Engineer: The target is a DUF4911 domain-containing protein from Bacteroidota: MKDKPHFYWKAYCNKERHVAIHQIESIVNQYGFITDFHMFSDMELNLKIEIAENKITRLYEALNEYMETGKYTDNGTQSTTERLIMLNITFTGSTGNLKIEIPDVPG

The starting antibody Fv is: VH: EVQLVESGGGLVQPGGSLRLSCAASGYTRGLVNFHWVRQAPGKGLEWVGYNNPRTGNTNYNEKFKGRFTISSDKSKNTAYLQMNSLRAEDTAVYYCSRNTILNPLAYWGQGTLVTVSS VL: DIQMTQSPSSLSASVGDRVTITCRASQAIDKDLAWYQQKPGKAPKLLIYSASSLQTGVPSRFSGSGSGTDFTLTISSLQPEDFATYYCQEYLSNPLTFGQGTKVEIK

Computed backbone of the complex, before any changes:
Amino acid sequence: MKDKPHFYWKAYCNKERHVAIHQIESIVNQYGFITDFHMFSDMELNLKIEIAENKITRLYEALNEYMETGKYTDNGTQSTTERLIMLNITFTGSTGNLKIEIPDVPG
Amino acid sequence: EVQLVESGGGLVQPGGSLRLSCAASGYTRGLVNFHWVRQAPGKGLEWVGYNNPRTGNTNYNEKFKGRFTISSDKSKNTAYLQMNSLRAEDTAVYYCSRNTILNPLAYWGQGTLVTVSS
Amino acid sequence: DIQMTQSPSSLSASVGDRVTITCRASQAIDKDLAWYQQKPGKAPKLLIYSASSLQTGVPSRFSGSGSGTDFTLTISSLQPEDFATYYCQEYLSNPLTFGQGTKVEIK
Repeated sequence: MKDKPHFYWKAYCNKERHVAIHQIESIVNQYGFITDFHMFSDMELNLKIEIAENKITRLYEALNEYMETGKYTDNGTQSTTERLIMLNITFTGSTGNLKIEIPDVPG
Repeated sequence: EVQLVESGGGLVQPGGSLRLSCAASGYTRGLVNFHWVRQAPGKGLEWVGYNNPRTGNTNYNEKFKGRFTISSDKSKNTAYLQMNSLRAEDTAVYYCSRNTILNPLAYWGQGTLVTVSS
Repeated sequence: DIQMTQSPSSLSASVGDRVTITCRASQAIDKDLAWYQQKPGKAPKLLIYSASSLQTGVPSRFSGSGSGTDFTLTISSLQPEDFATYYCQEYLSNPLTFGQGTKVEIK
């Protein structure tokens, strides 16, 4: 069960990042919850989201309505097994000039 | 309602060790890290570090790395601060705090006093 | 490490006064700045996050502004319960650092 593959989603957001993070947190909390996050710069944010499997498609649809989110294929599952989504967000309006010390992310 | 309760403070001699606990209760969804912050008498706030109880990710203020260890037990919803080789300058109130992605140190306990004195 | 410098270190004001406290970061931190209130013998309380966003339950007389390196906390009409020490804090990168504090005394 805990060995199931994680979901990896890529998104692009054209909103200012503080405004965007507020809205993204609100959307995610409707379906799951954020368990970790890492800001690599003012252009890139990773989120770790725990969610019941049967809620993943609704989360995807809500996120994709807000910001361009990469393709996701619905498998139609009714499973409530907890899954992990790794969401990488690029903020397209940012300059990348703000330096944040980047930890070595295992990978 | 989130509640954080620190315990384990007290009087300890220089060179001694002490383990502080932070018991969390109430609604925990959306809470990310347990942080430790200290405040020496009459002084400002100083960040010690954090631990993520779900991932184990831990970060320290370099000033304390090697002497202090931050950990947690998810099953008990409790964070720990292990302090070794204590010095007089470690005398402070030690606070536990938790963040969300929006709010850096959103919830605070009332603190526990550590006094390091001969 | 980022150094946070508050000004003034202390001030005295009357009920009803407008109070302004400033905070300067040693390098740009975008809007990743929070303000806390601490009363004697109590834990700090979060007032403002993201430089200008008011935390739930905080009275609207508190406001924050700024971006980059220069930030301001304003209390539009000081109340007796606002006697406290105020701290700014950056949360752009580890270590998280606080300003030295500003003590607000009621005349």

Analyst: All structures and binding outcomes here come from computation, not measurement.

Engineer: With each chain numbered sequentially, what does VL S50K/L92V do in the first round?

Analyst: VL Ser50 grazes target His18, and VL Leu92 rests against target Leu98 and Ile100. The variant is a far poorer predicted binder, so the starting design stays. It cannot be placed reliably on the target. Lysine may crowd His18, or valine may fall short of the hydrophobic pair.

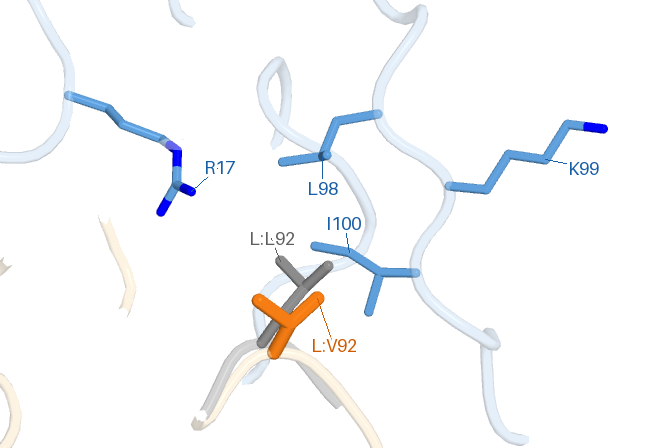
VL L92V is overlaid on the earlier pose, with the old side chain gray, the new one orange and target Arg17, Leu98 and Ile100 blue. The close-ups each come from a single predicted structure, whose polar contacts are dashed; the discussion ignores those that don't recur across predictions.

Engineer: What about VH L102I with VL N94Y?

Analyst: VH Leu102 lies against Ile21, His22 and Glu25 of a target helix, while VL Asn94 has no steady partner. Predicted binding is stronger, making this the best design so far. VH Ile102 keeps the His22 and Glu25 contacts, and VL Tyr94 brushes target Glu101 and Pro103. These small differences do not clearly explain the gain.

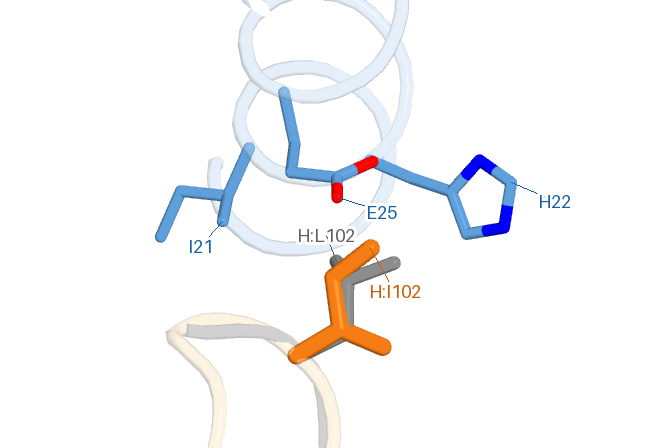
VH L102I is shown beside target Ile21, His22 and Glu25.

Engineer: From there, how does VH T55I/I102M fare?

Analyst: VH Thr55 touches target Asp36 and Lys48, and VH Ile102 touches target His22 and Glu25. The pair is predicted to be highly damaging and is dropped. No dependable pose emerges. Both new side chains are nonpolar, which may suit these polar neighbours badly.

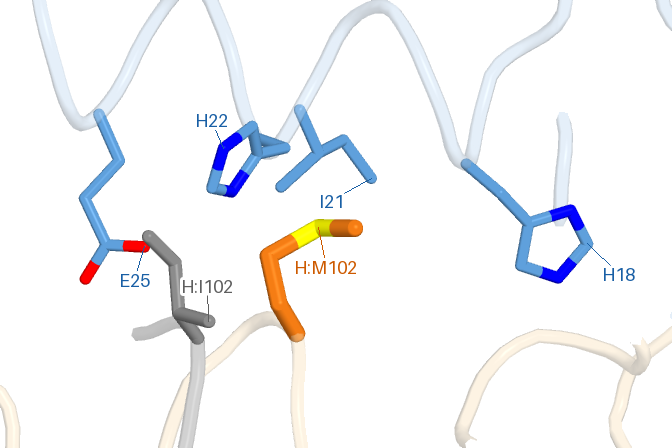
VH I102M appears with target His18, Ile21, His22 and Glu25.

Engineer: And VH N33S with VL D30P?

Analyst: VH Asn33 lightly contacts target Asp36. VL Asp30 forms a salt bridge with target Arg17 and touches His18 and Leu98, though it sits near the like-charged Glu16. Predicted binding is much weaker, so neither mutation stays. The pose is uncertain, but proline cannot pair with arginine and may distort CDR-L1.

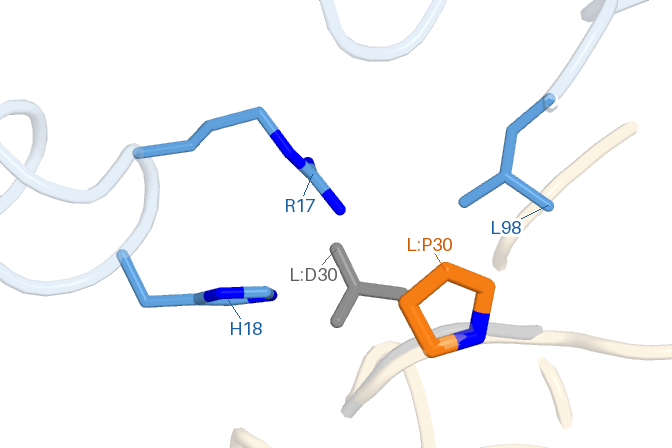
VL D30P is overlaid on the earlier pose near target Arg17, His18 and Leu98.

Engineer: What happens with VH T55V/T100S?

Analyst: VH Thr55 sits against target Asp36 and Lys48, while VH Thr100 just reaches target Phe37. The mutations are predicted to diminish binding greatly and are discarded. There is no trustworthy placement to inspect. Valine resembles threonine without its hydroxyl, so polarity beside Asp36 may matter, though the methyl lost at VH position 100 could matter too.

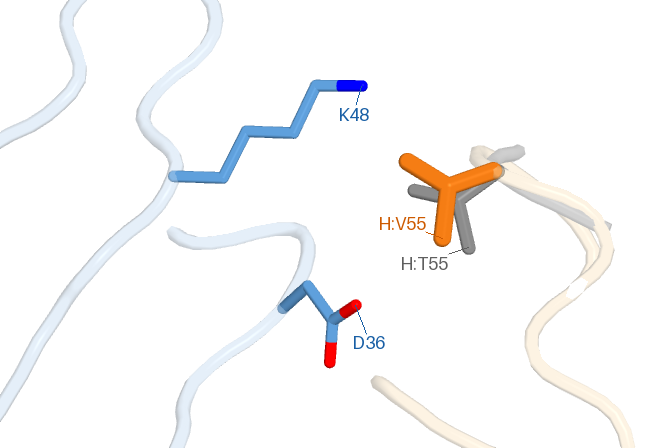
VH T55V is superimposed on the earlier pose beside target Asp36 and Lys48.

Engineer: How about VH V32M/T58Y with VL L92I?

Analyst: VH Val32 contacts target Phe37, VH Thr58 skims target Val105 and Pro106, and VL Leu92 meets target Ile100. This is a much poorer predicted binder and is not kept. The antibody shifts: VH Met32 lies on target Ile34 and Thr35, VH Tyr58 finds no steady partner, and VL Ile92 touches target Leu98 and Ile100. VH Arg54 also loses its salt bridge to target Glu50. The longer methionine may push the interface out of register.

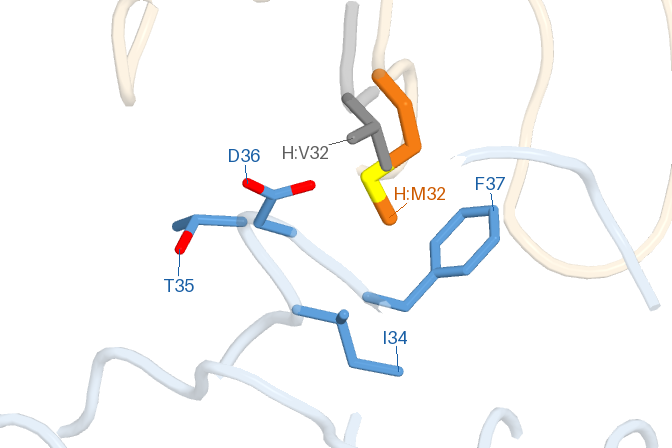
VH V32M is shown with target Ile34, Thr35, Asp36 and Phe37.

Engineer: What does VH N52S/I101M do?

Analyst: VH Asn52 hydrogen-bonds to the backbone of target Thr35, and VH Ile101 nestles among target Ile21, Glu25, Ile34 and Phe37. Predicted binding is far weaker, leaving the best design so far unchanged. The binding mode is unresolved. Serine may be too short for the backbone bond, and flexible methionine may fill the largely hydrophobic pocket less firmly.

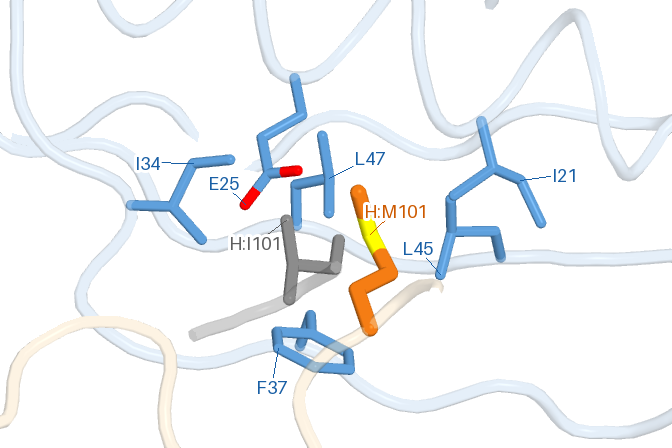
VH I101M appears among target Ile21, Glu25, Ile34, Phe37, Leu45 and Leu47.

Engineer: And VH G30S with VL D30E?

Analyst: VH Gly30 grazes target Phe33 and Ile34, while VL Asp30 pairs with target Arg17. The combination is predicted to be very damaging and is set aside. Without a reliable pose, the cause is unclear. Glutamate keeps the charge but adds length, and serine may disfavor a loop shape that glycine allows.

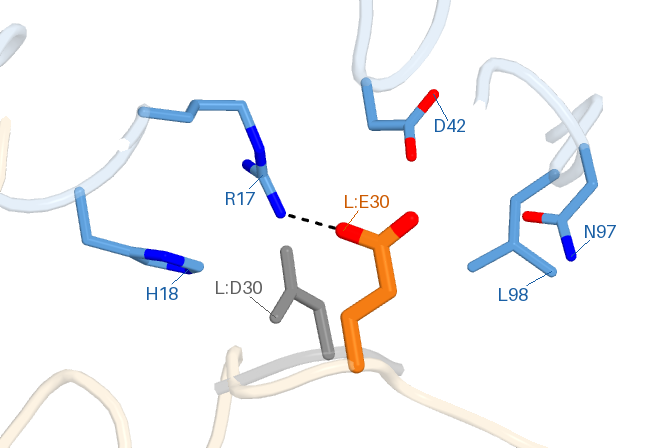
VL D30E is drawn with target Arg17, His18, Asp42 and Leu98.

Engineer: What comes of VH T58Y/I102T?

Analyst: VH Thr58 brushes target Val105 and Pro106, and VH Ile102 leans on target His22 and Glu25. The pair is predicted to boost binding greatly and gives the new best design so far. VH Thr102 hydrogen-bonds to Glu25, while VH Tyr58 lies against target Asp104, their backbones hydrogen-bonded. VH Asn52 also gains a bond to target Asp36, and VH Ile101 reaches target Leu45. A hydroxyl probably suits Glu25 better than a hydrocarbon does, but neither mutation can take sole credit.

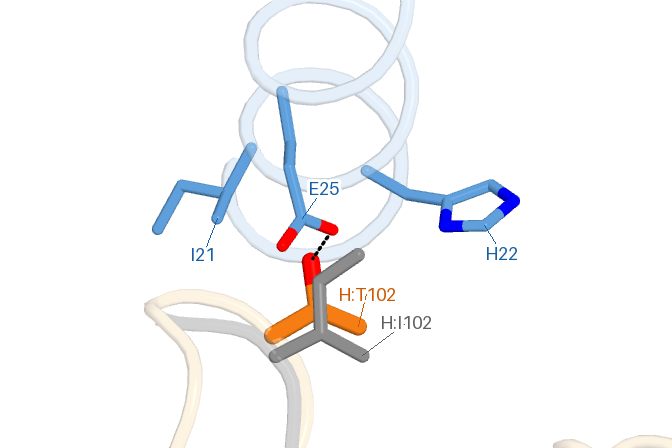
VH I102T is shown beside target Ile21, His22 and Glu25.

Engineer: On that design, what about VH T55S with VL D30S/D32R?

Analyst: VH Thr55 now hydrogen-bonds to target Asp36. Both VL aspartates form salt bridges with target Arg17, and VL Asp32 also hydrogen-bonds to target His18. The variant is a far poorer predicted binder and is dropped. It settles into no convincing pose. A likely reason is that Arg17 loses its acidic partners and faces another positive charge.

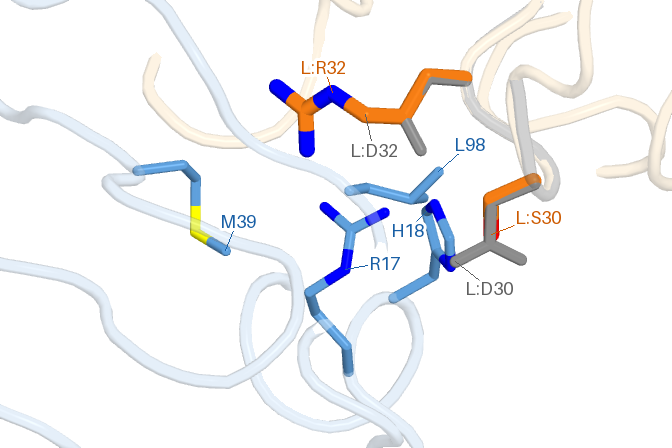
VL D30S/D32R is overlaid on the earlier pose near target Arg17, His18, Met39 and Leu98.

Engineer: How does VH N57S/I101L with VL S93I fare?

Analyst: VH Asn57 hydrogen-bonds to target Asp36, VH Ile101 fills the pocket of target Ile21, Glu25, Ile34, Phe37, Leu45 and Leu47, and VL Ser93 makes no lasting contact. The set is predicted to be advantageous and is carried forward. VH Ser57 keeps the Asp36 bond, and VL Ile93 remains unengaged. VH Leu101 keeps the pocket contacts and adds a hydrogen bond from its backbone to Glu25. Leucine may seat the loop better, though its effect is not isolated.

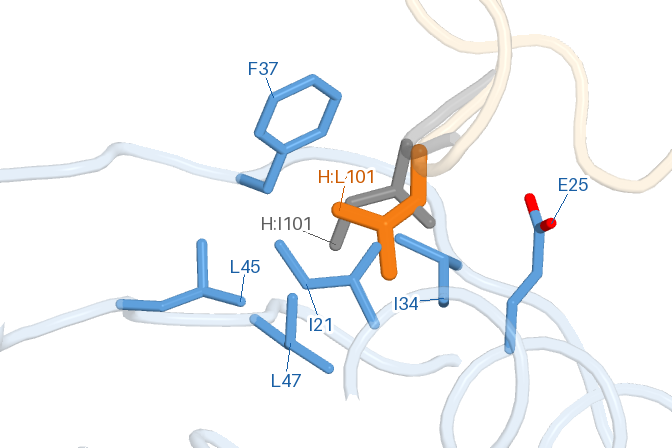
VH I101L appears among target Ile21, Glu25, Ile34, Phe37, Leu45 and Leu47.

Engineer: What about VH Y58T with VL D30E?

Analyst: VH Tyr58 rests on target Asp104, while VL Asp30 pairs with target Arg17 and touches His18. Predicted binding is weaker, so both are left out. VH Thr58 only skims target residues 103 to 106, and VH Ser57 loses its bond to target Asp36. VL Glu30 keeps the salt bridge but approaches target Asp42. Looser CDR-H2 contacts and charge repulsion could each contribute.

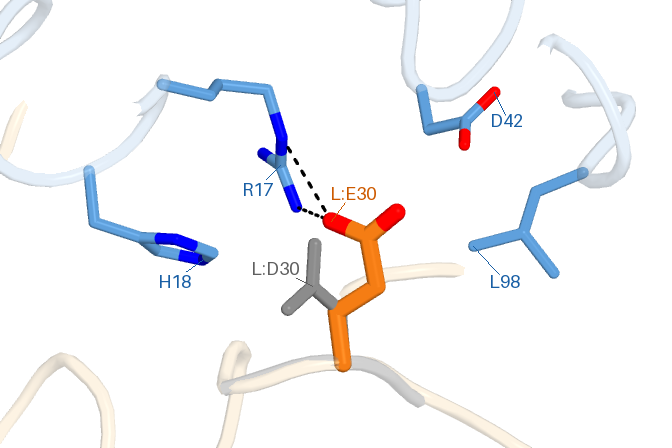
VL D30E is shown with target Arg17, His18, Asp42 and Leu98.

Engineer: And VL Y49W/L92I?

Analyst: VL Tyr49, in the framework, just reaches target His22, and VL Leu92 contacts target Leu98 and Ile100. The pair is predicted to be tolerated, with no clear gain, and is not adopted. VL Trp49 meets His22 more fully, and VL Ile92 adds target Met39 to leucine's partners. Isoleucine seems to fill the same hydrophobic role, but the extra contacts bring no evident benefit.

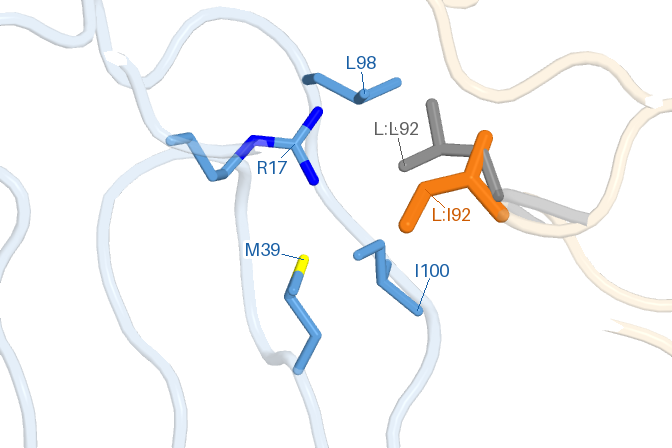
VL L92I is drawn beside target Arg17, Met39, Leu98 and Ile100.

Engineer: What does VH Y58T/T100F do?

Analyst: VH Tyr58 contacts target Asp104, and VH Thr100 now hydrogen-bonds to target Glu25. The mutations are predicted to diminish binding sharply and are discarded. VH Thr58 touches target Pro106, VH Phe100 only grazes target Glu25 and Phe37, and VH Ser57 again loses its bond to target Asp36. Removing a hydroxyl partner of Glu25 probably compounds the loss of tyrosine.

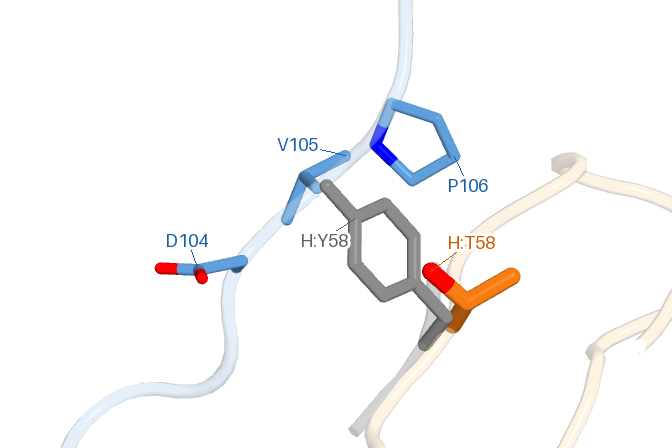
VH Y58T appears with target Asp104, Val105 and Pro106.

Engineer: How about VL A28L/D30Q?

Analyst: VL Ala28 brushes target Leu98, and VL Asp30 pairs with target Arg17 near Glu16. Predicted binding is about the same, so the best design so far stands. VL Leu28 still makes only glancing contact. VL Gln30 hydrogen-bonds to target Arg17 and Asp42 and touches Leu98. A neutral amide may make up for the lost salt bridge by avoiding repulsion from nearby acids.

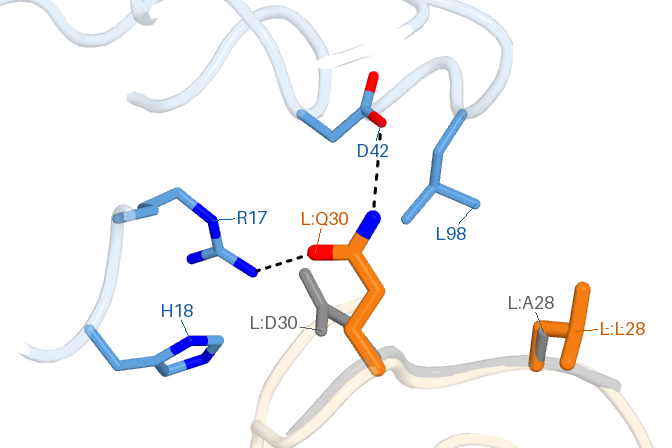
VL A28L/D30Q is shown with target Arg17, His18, Asp42 and Leu98.

Engineer: What happens with VH N52H/S57Y?

Analyst: VH Asn52 and Ser57 both hydrogen-bond to target Asp36, and Asn52 also bonds to the backbone of target Thr35. This is a much poorer predicted binder and is not kept. VH His52 preserves those bonds, but VH Tyr57 lies against target Pro103, Val105 and Pro106, and VH Thr55 loses its Asp36 bond. The bulky tyrosine plausibly disrupts the polar network around Asp36.

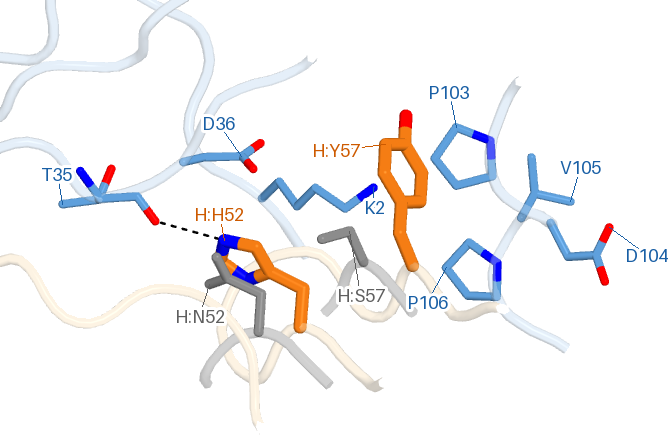
VH N52H/S57Y is drawn with target Thr35, Asp36 and Pro103 through Pro106.

Engineer: And VH Y50R with VL L92Y?

Analyst: VH Tyr50 lightly contacts target His38, and VL Leu92 sits on target Leu98 and Ile100. The pair is predicted to be damaging and is dropped. The pose moves, leaving VH Arg50 just touching target Gly107 and VL Tyr92 skimming target Asp42, Val105 and Pro106. VH Thr55 and Ser57 lose their bonds to target Asp36. Tyrosine may be too large for leucine's place, though arginine could also drive the shift.

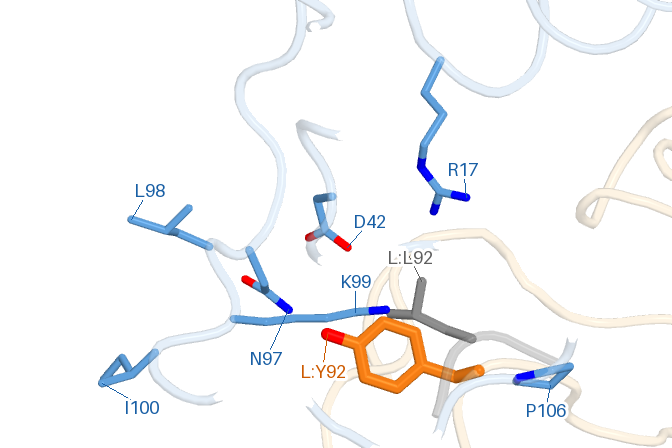
VL L92Y appears with target Asp42, Leu98, Ile100 and Pro106.

Engineer: Which design is best overall?

Analyst: The one from round eleven, a far better predicted binder than the start, with a confidently modelled interface. It carries VH N57S/T58Y/I101L/L102T and VL S93I/N94Y: VH: EVQLVESGGGLVQPGGSLRLSCAASGYTRGLVNFHWVRQAPGKGLEWVGYNNPRTGSYNYNEKFKGRFTISSDKSKNTAYLQMNSLRAEDTAVYYCSRNTLTNPLAYWGQGTLVTVSS VL: DIQMTQSPSSLSASVGDRVTITCRASQAIDKDLAWYQQKPGKAPKLLIYSASSLQTGVPSRFSGSGSGTDFTLTISSLQPEDFATYYCQEYLIYPLTFGQGTKVEIK

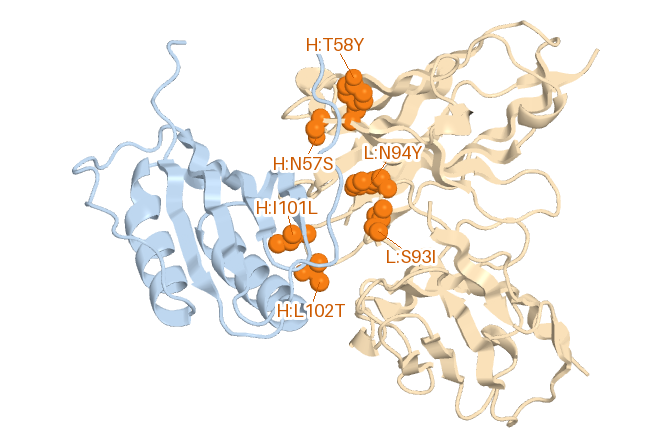
The final complex shows the target pale blue, the binder pale orange and side chains that differ from the start as orange spheres.

Engineer: What does this target want from a binder?

Analyst: Mutations always come in groups here, so individual preferences are inferences. In CDR-H3, the predictions favor a branched hydrophobic residue, VH Leu101, in the pocket between the target's helix and strands, flanked by VH Thr100 and Thr102 as hydrogen-bond partners for target Glu25. In CDR-H2, they favor compact polar residues, VH Asn52, Thr55 and Ser57, around target Asp36, with VH Tyr58 against target Asp104 and VH Arg54 paired with target Glu50. In CDR-H1, VH Val32 suits target Phe37.

They also favor VL Asp32 facing target Arg17 and His18, aspartate or glutamine at VL position 30, and leucine or isoleucine at VL position 92 against target Leu98 and Ile100. They disfavor combinations that put positive charge beside target Arg17, bulky or nonpolar residues in the network around target Asp36, or aromatic rings at VH position 100 or VL position 92.